The target was FlgN, a flagellar biosynthesis protein from Clostridiaceae, or possibly one domain of it. The site was a long, mostly helical surface mixing hydrophobic, polar and charged residues, and a 69-residue minibinder lay against it with its first helix.

Target sequence: MSKSVEQLITVLKREYDIYRDYIDLAKKKKEIIIKGNIKELDHITGLEQDMILNMGKVDKIRVAIVGNLLNELKVKEVGSIGELVPYLEEQDRSKLIGLKDKLDKVLQEIQELNELNGKLIQQSLEYIDFNINLATSANTQGSTYGNRADEKNVKNKPNVFDVKI

Starting binder: MSLTDIIIAYLKAGAAQLENEIMFAEMLKKIARRWYGDDEIADKYEERADELKEEYEELKKKIERAKKQ

Predicted complex (target, then binder):
Amino acid sequence: MSKSVEQLITVLKREYDIYRDYIDLAKKKKEIIIKGNIKELDHITGLEQDMILNMGKVDKIRVAIVGNLLNELKVKEVGSIGELVPYLEEQDRSKLIGLKDKLDKVLQEIQELNELNGKLIQQSLEYIDFNINLATSANTQGSTYGNRADEKNVKNKPNVFDVKI
Amino acid sequence: MSLTDIIIAYLKAGAAQLENEIMFAEMLKKIARRWYGDDEIADKYEERADELKEEYEELKKKIERAKKQ
Repeated sequence: MSKSVEQLITVLKREYDIYRDYIDLAKKKKEIIIKGNIKELDHITGLEQDMILNMGKVDKIRVAIVGNLLNELKVKEVGSIGELVPYLEEQDRSKLIGLKDKLDKVLQEIQELNELNGKLIQQSLEYIDFNINLATSANTQGSTYGNRADEKNVKNKPNVFDVKI
Repeated sequence: MSLTDIIIAYLKAGAAQLENEIMFAEMLKKIARRWYGDDEIADKYEERADELKEEYEELKKKIERAKKQ
């Protein structure tokens, strides 16, 4: 069996493990965003950056290993893992397809967590902007709005002065 | 810590998060296109990265304005 195929299987397992570790970090980050602890958020965002950079390094290693494998197989290029596996023996093909399926699921979970964390941070930023604008507007408007100024909505509801208190 | 300092700290935290999301989206775009052969998914990551870059630039402007106050 080719040493390059063994290296490819090894690096894909490493990619899977790194992606799993990233998911664990992203879940912790979600809790930190919700708590609003800025120092913890800054720290965990730095750890996240280090993981993303490491993912990039491992991806470059995988690209190099695939290049070596294609040279060994006398294949000019492939556009995907699906185009590579027909050139391999059955047992290696089966391992790579299994790893691809695991990686597909993990990458989808990462996408969902990143979107959630991004939305949570954006909501925190919007909340800060709103409170700044409210404080500024209160100095210039001279009127008071909304008794239940807002279990879910902003205090800048349209002119609630006309509403009974 | 002043209210301005608190605002700048949150804006910087948001910018750092956007920077990481951009890096990650760019990496996932390349992996989806070149390794998994999924152009539809890769295009979604590219669009996501472009949206995040716009948000990042707007946030950088907010940081600079907050520093001048």

Every structure and outcome here was predicted by a computer model, and none was measured.

## Variant 1: A13I, A16V, Q17R, I31L

In the starting binder, Ala13 rested on target Leu41 and Gln17 hydrogen-bonded to target Lys29, while Ala16 and Ile31 made only glancing contacts. With all four mutated, predicted binding was weaker. The binder shifted, its Ile13 and Arg17 met target Ile38 and Ile121, and hydrogen bonds to target Lys29 and Glu48 disappeared. The added bulk may have displaced the helix.

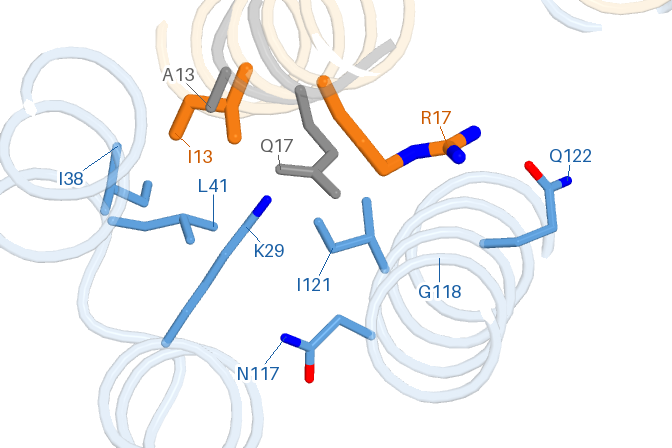
Q17R and A13I, with old side chains in gray, new ones in orange, and target residues including Lys29, Ile38, Leu41 and Ile121 in blue. Throughout, dashed lines are the polar contacts of just the one model drawn; the text counts only contacts that most of the models share.

## Variant 2: Y45F

Tyr45, on the binder's second helix, grazed target Gln111. Removing its hydroxyl left predicted affinity about the same. Phe45 packed against target Leu107 and Gln111 in a shifted pose, but the starting design remained the current lead.

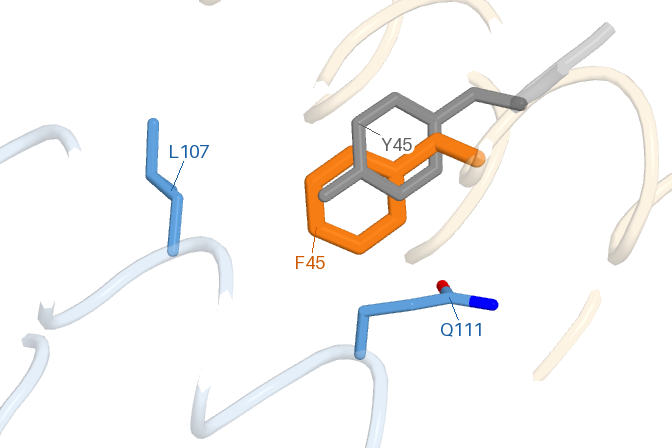
Y45F beside target Leu107 and Gln111.

## Variant 3: A25Y

Binder Ala25 had no steady contact with the target. With tyrosine there, the modelled interaction got much stronger, and this variant became the current lead. Tyr25 only brushed target Gln111, which binder Leu28 now also contacted. These modest changes did not explain so large a gain.

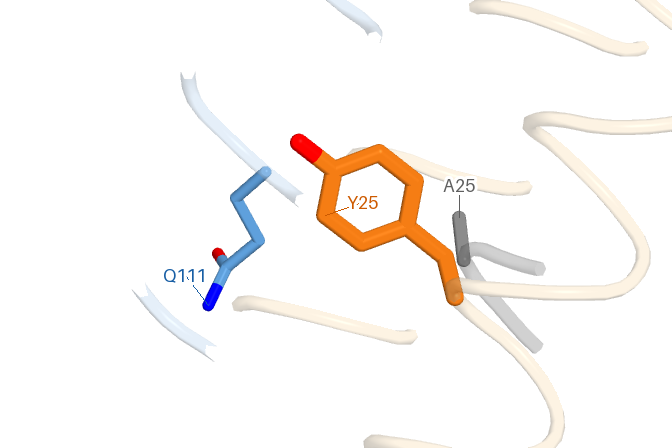
A25Y beside target Gln111.

## Variant 4: Q17R

Binder Gln17 now hydrogen-bonded to the target's Lys29 and Asn114 backbone, and lay against its Asn117, Gly118 and Ile121. Q17R alone sharply decreased predicted affinity. Arginine touched target Asn114 and Gly118 but made neither hydrogen bond. A long, positive side chain was probably a poor neighbor for the target's lysine.

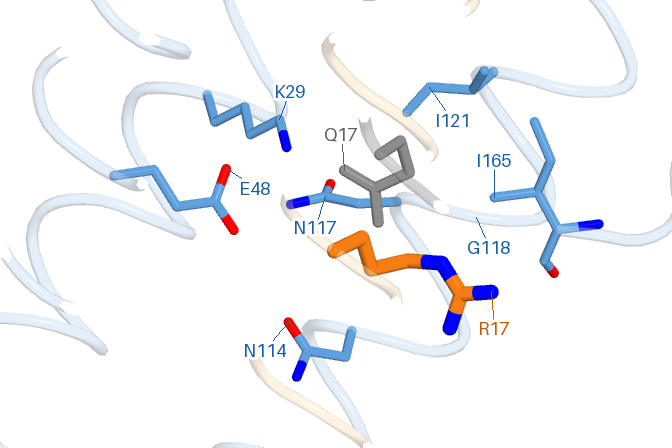
Q17R among target Lys29, Asn114, Gly118 and Ile121.

## Variant 5: F24P, R65Y

The binder's Phe24 sat on target Met55, Leu107 and Ile110, while its Arg65 had no steady partner. Mutating both was computed to be unfavorable. Pro24 reached target Ile110 and Gln111, and Tyr65 found no lasting contact. Proline likely cost hydrophobic coverage and strained the helix.

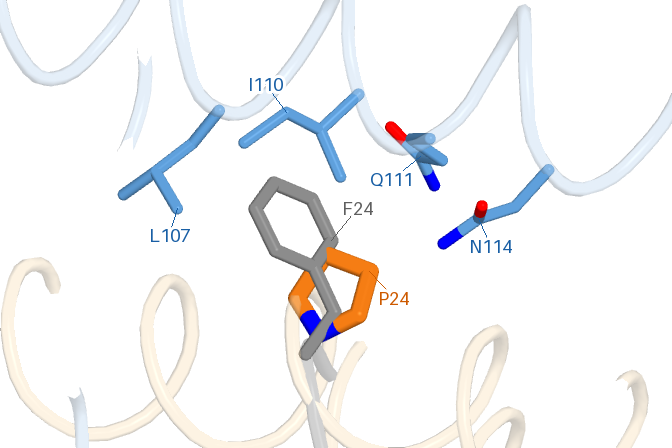
F24P near target Leu107, Ile110 and Gln111, with the old binder overlaid on the new pose.

## Variant 6: I7L, F24H

These mutations replaced the same ring along with binder Ile7, which touched target Ile128 and Ile132. Predicted binding weakened. Leu7 kept both partners, whereas His24 retained only target Ile110, suggesting that a smaller, more polar ring suited this greasy patch less well.

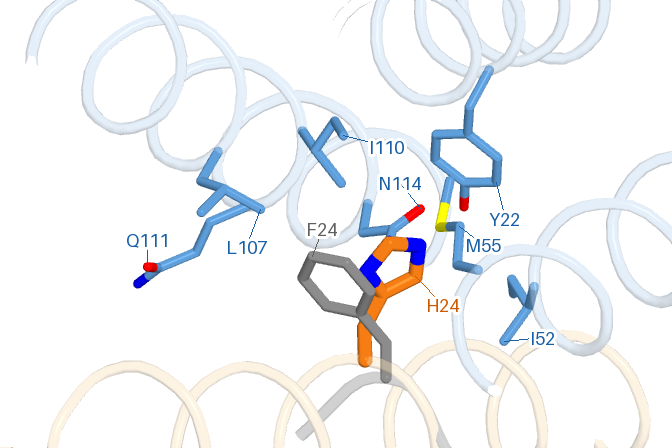
F24H facing target Met55, Leu107 and Ile110.

## Variant 7: E21D, L28I, I31L, Y36H

Binder Glu21 contacted target Asn114, Leu28 lay on target Leu107 and Gln111, and Ile31 was peripheral. Binder Tyr36 leaned on target Lys100 and hydrogen-bonded to target Asp104. The four mutations made the modelled interaction weaker. Leu31 picked up target Arg62, but Asp21 and Ile28 hardly reached the surface and His36 lost the hydrogen bond. Several small losses may have added up.

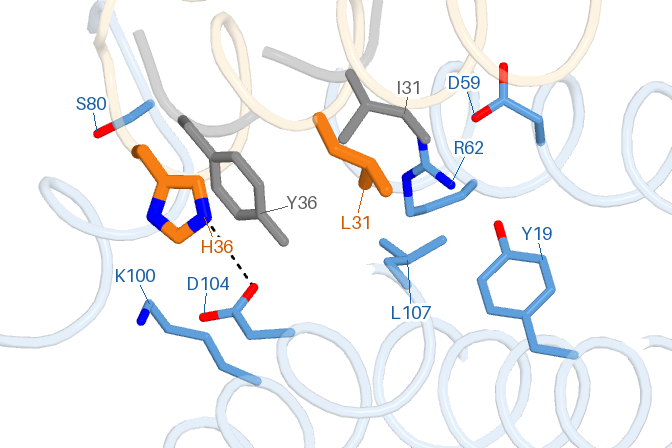
Y36H and I31L with target Arg62, Lys100 and Asp104.

## Variant 8: Q17L

Leucine replaced binder Gln17, the hydrogen-bond partner of target Lys29 and Asn114. Predicted affinity was essentially unchanged. The pose moved, placing Leu17 on target Ile33, Thr45 and Ile121, while binder Asn20 bonded to target Gln49. The new contacts plausibly offset the lost ones, and the mutation was not kept.

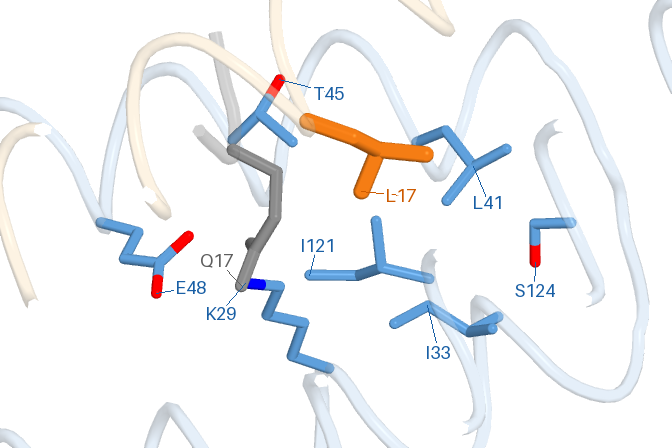
Q17L among target Lys29, Ile33, Thr45 and Ile121.

## Variant 9: Y10V, W35M

Binder Tyr10 covered target Ile38, Ser124, Leu125 and Ile128, and binder Trp35 spread over a patch including target Leu12, Val66 and Ile81. Predicted binding was stronger with both rings replaced, making this the current lead. Val10 met target Ile128 and Phe161. Met35 contacted target Arg62, Ile81 and Leu103, keeping a backbone hydrogen bond to Ile81. The smaller side chains may have let the helix settle differently, since the pose shifted and its middle gained contacts with target Glu48, Gln49 and Gly56.

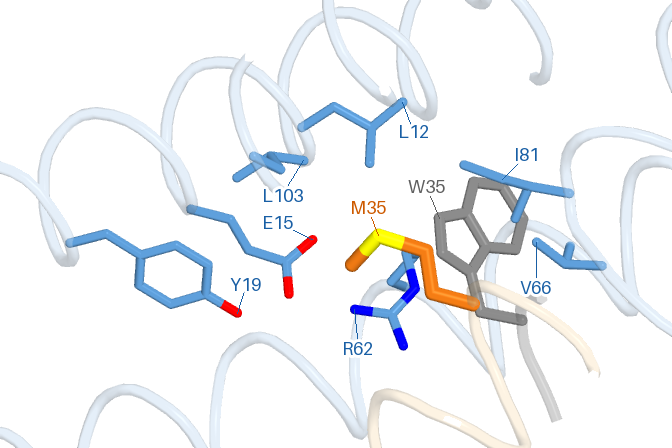
W35M with target Leu12, Arg62, Ile81 and Leu103.

## Variant 10: M27F

Binder Met27 lay over target Met55 and Gly56. With phenylalanine, the modelled interaction held steady, and the current lead stayed. The ring added target Tyr19, but binder Phe24 lost target Tyr22, perhaps an even trade.

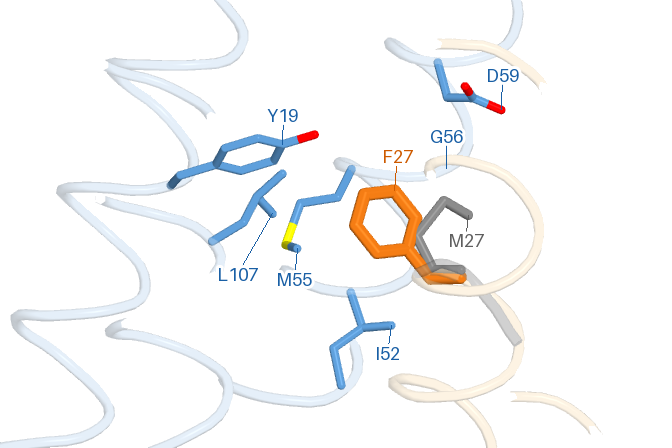
M27F against target Tyr19, Met55 and Gly56.

## Variant 11: L11G, M35I

Binder Leu11 skimmed target Leu125, and Met35 held its place on target Arg62, Ile81 and Leu103. Predicted affinity decreased with this pair. In a shifted pose, Ile35 touched target Arg62 and Val66, and its backbone bond moved to target Gly82. Either branching at position 35 or helix-loosening glycine at 11 could have been responsible.

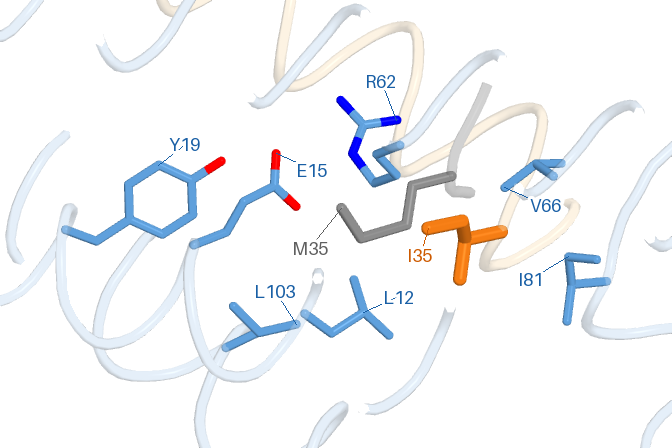
M35I near target Arg62, Val66 and Ile81.

## Variant 12: R34G, K62I

Both binder residues formed salt bridges, Arg34 with target Asp59 and Lys62 with target Asp129. Replacing them was computed to be highly unfavorable. Gly34 and Ile62 made only faint contacts. Losing two charge pairs was the likely cause, though glycine may also have destabilized the helix.

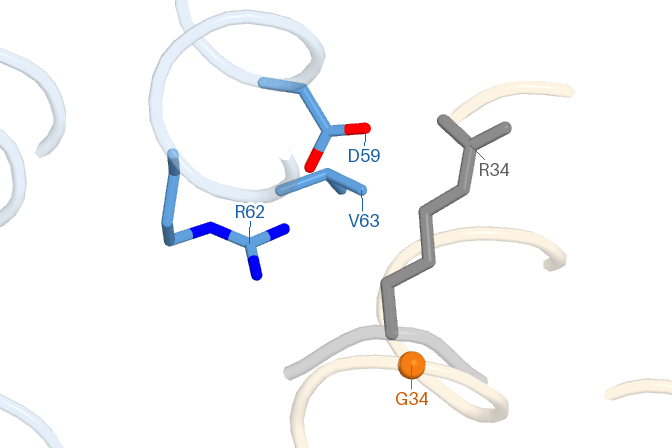
R34G opposite target Asp59, Arg62 and Val63.

## Variant 13: N20M, M35V

Binder Asn20 hydrogen-bonded to the target's Glu48, Gln49 and Thr45 backbone, while binder Met35 adjoined target Ile81. Predicted binding came out much the same, and neither mutation was kept. As the binder shifted, Met20 found target Tyr22, Met51 and Met55, and Val35 met target Leu8. Hydrophobic packing apparently made up for the polar bonds.

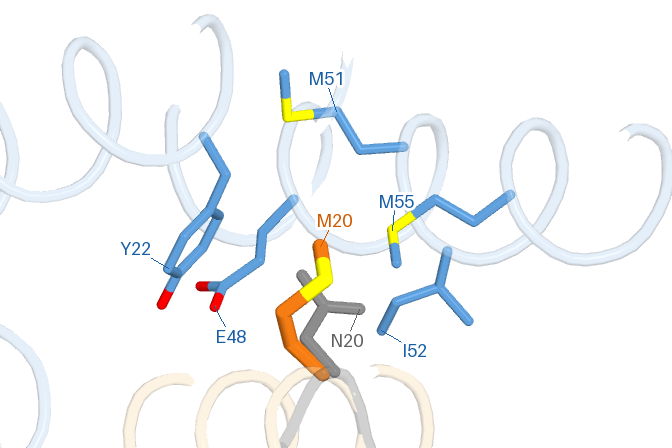
N20M among target Tyr22, Glu48, Met51 and Met55, with the old binder overlaid on the new pose.

## Variant 14: Q17D, Y25F, L28F, Y36T

In the binder, Gln17 bonded to target Lys29, Tyr25 and Leu28 sat by target Gln111, and Tyr36 engaged target Lys100 and Asp104. The modelled interaction got far weaker. Asp17 formed a salt bridge with target Lys29 but also came close to the target's negative Glu48. Phe25 stayed peripheral, Phe28 reached target Leu107 and Ile110, and Thr36 nearly lost contact. Repulsion and the missing ring at 36 were both plausible causes.

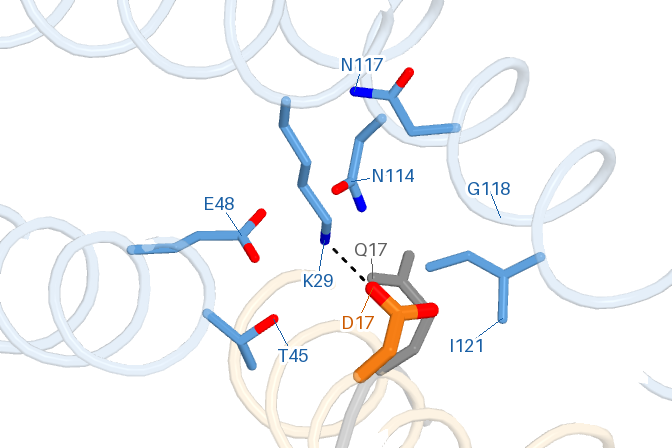
Q17D with target Lys29, Glu48 and Ile121.

## Variant 15: M1Q, L11V, E21D, I31L

Binder Met1 rested on target Val163, while the other three residues touched the target only lightly. Predicted affinity decreased steeply. Gln1 had no steady partner and Asp21 stayed marginal, yet Val11 and Leu31 packed against target Leu125 and Leu107. The contacts left the size of this loss unexplained.

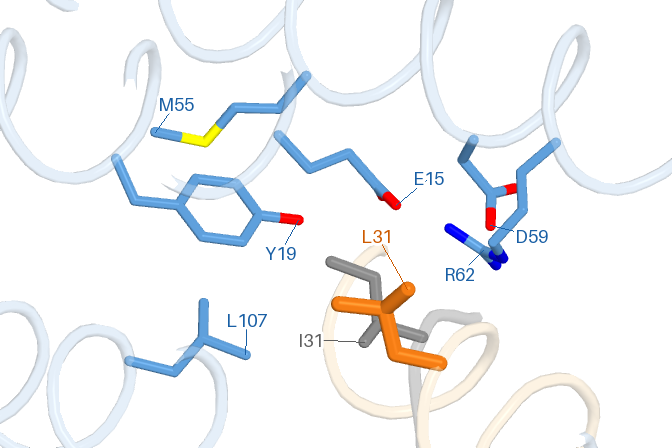
I31L near target Tyr19, Met55, Asp59 and Leu107.

## Variant 16: I7K, N20T, M27F, Y36F

Binder Ile7 lay on target Ile128 and Ile132, and Met27 on target Met55 and Gly56. Binder Asn20 and Tyr36 made hydrogen bonds around target Gln49 and Asp104, respectively. The combination was computed to be favorable and became the current lead.

Lys7 kept the old packing and added a salt bridge to target Asp129, a dual role that suits its long carbon chain and charged tip. Thr20 still bonded to target Gln49, Phe27 added target Tyr19, and Phe36 stayed on target Lys100 and Asp104 without hydrogen bonds. The new charge pair may have helped, but only M27F had been tried alone, with no clear effect.

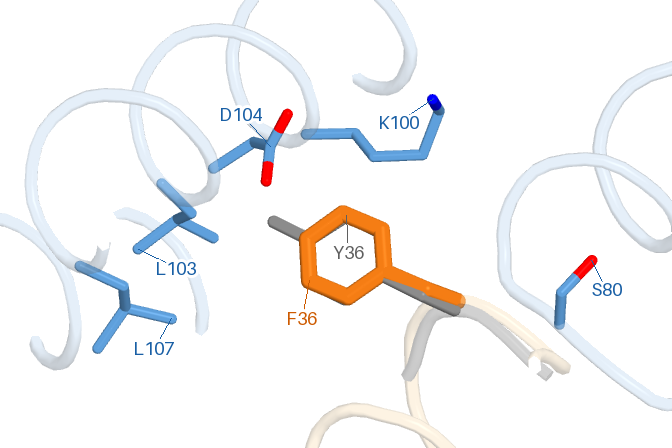
Y36F beside target Lys100, Leu103 and Asp104.

## Variant 17: M23L, F27R

Binder Met23 spanned target Gln49, Ile52 and Leu53, and Phe27 covered target Tyr19, Met55 and Gly56. These mutations gave weaker predicted binding. Leu23 lost target Leu53, and Arg27 gave up target Tyr19 while pairing with target Asp59. The salt bridge seemingly could not repay the lost packing.

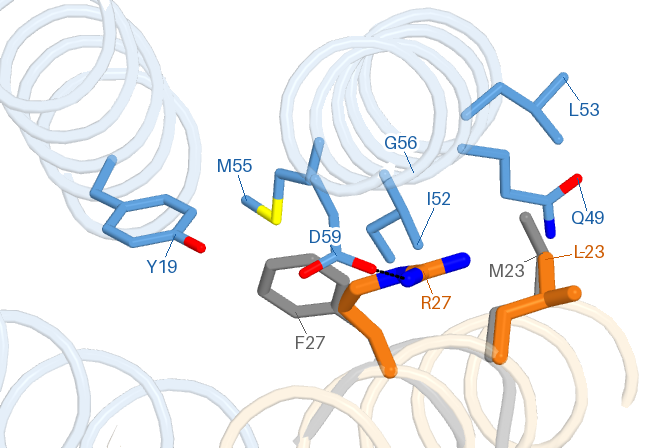
F27R and M23L with target Tyr19, Ile52, Leu53 and Asp59.

## The resulting design

Variant 16 was the best overall, with far stronger predicted binding than the start. It carried I7K, Y10V, N20T, A25Y, M27F, W35M and Y36F.

Final binder: MSLTDIKIAVLKAGAAQLETEIMFYEFLKKIARRMFGDDEIADKYEERADELKEEYEELKKKIERAKKQ

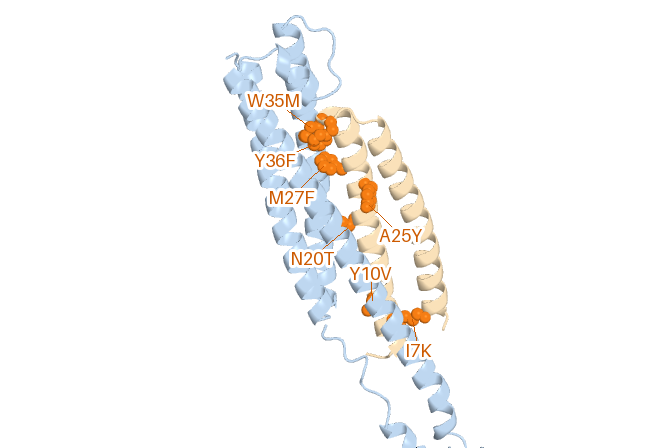
The final complex, with the target pale blue, the binder pale orange, and side chains that differ from the start as orange spheres.

## What the predictions favored

The predictions favored a long binder helix with a hydrophobic middle: Met23, Phe24, Phe27 and Leu28 against the target surface around Ile52, Met55, Leu107 and Ile110. Tyrosine at binder position 25 gave the only gain traceable to one mutation. Valine at 10 and methionine at 35 together outperformed larger rings, while position 36 did well with tyrosine or phenylalanine.

Polar contacts flanked this core. Binder Lys7 and Arg34 paired with target Asp129 and Asp59, a small polar residue at 20 reached target Gln49, and position 17 fared best uncharged, as glutamine or leucine.

The clearest thing to avoid was arginine at binder position 17. Variants with aspartate at 17 or 21, leucine at 31, arginine at 27, smaller residues at 24 or 36, or glycine within the helix also had weaker predicted binding, although those mutations always came with others.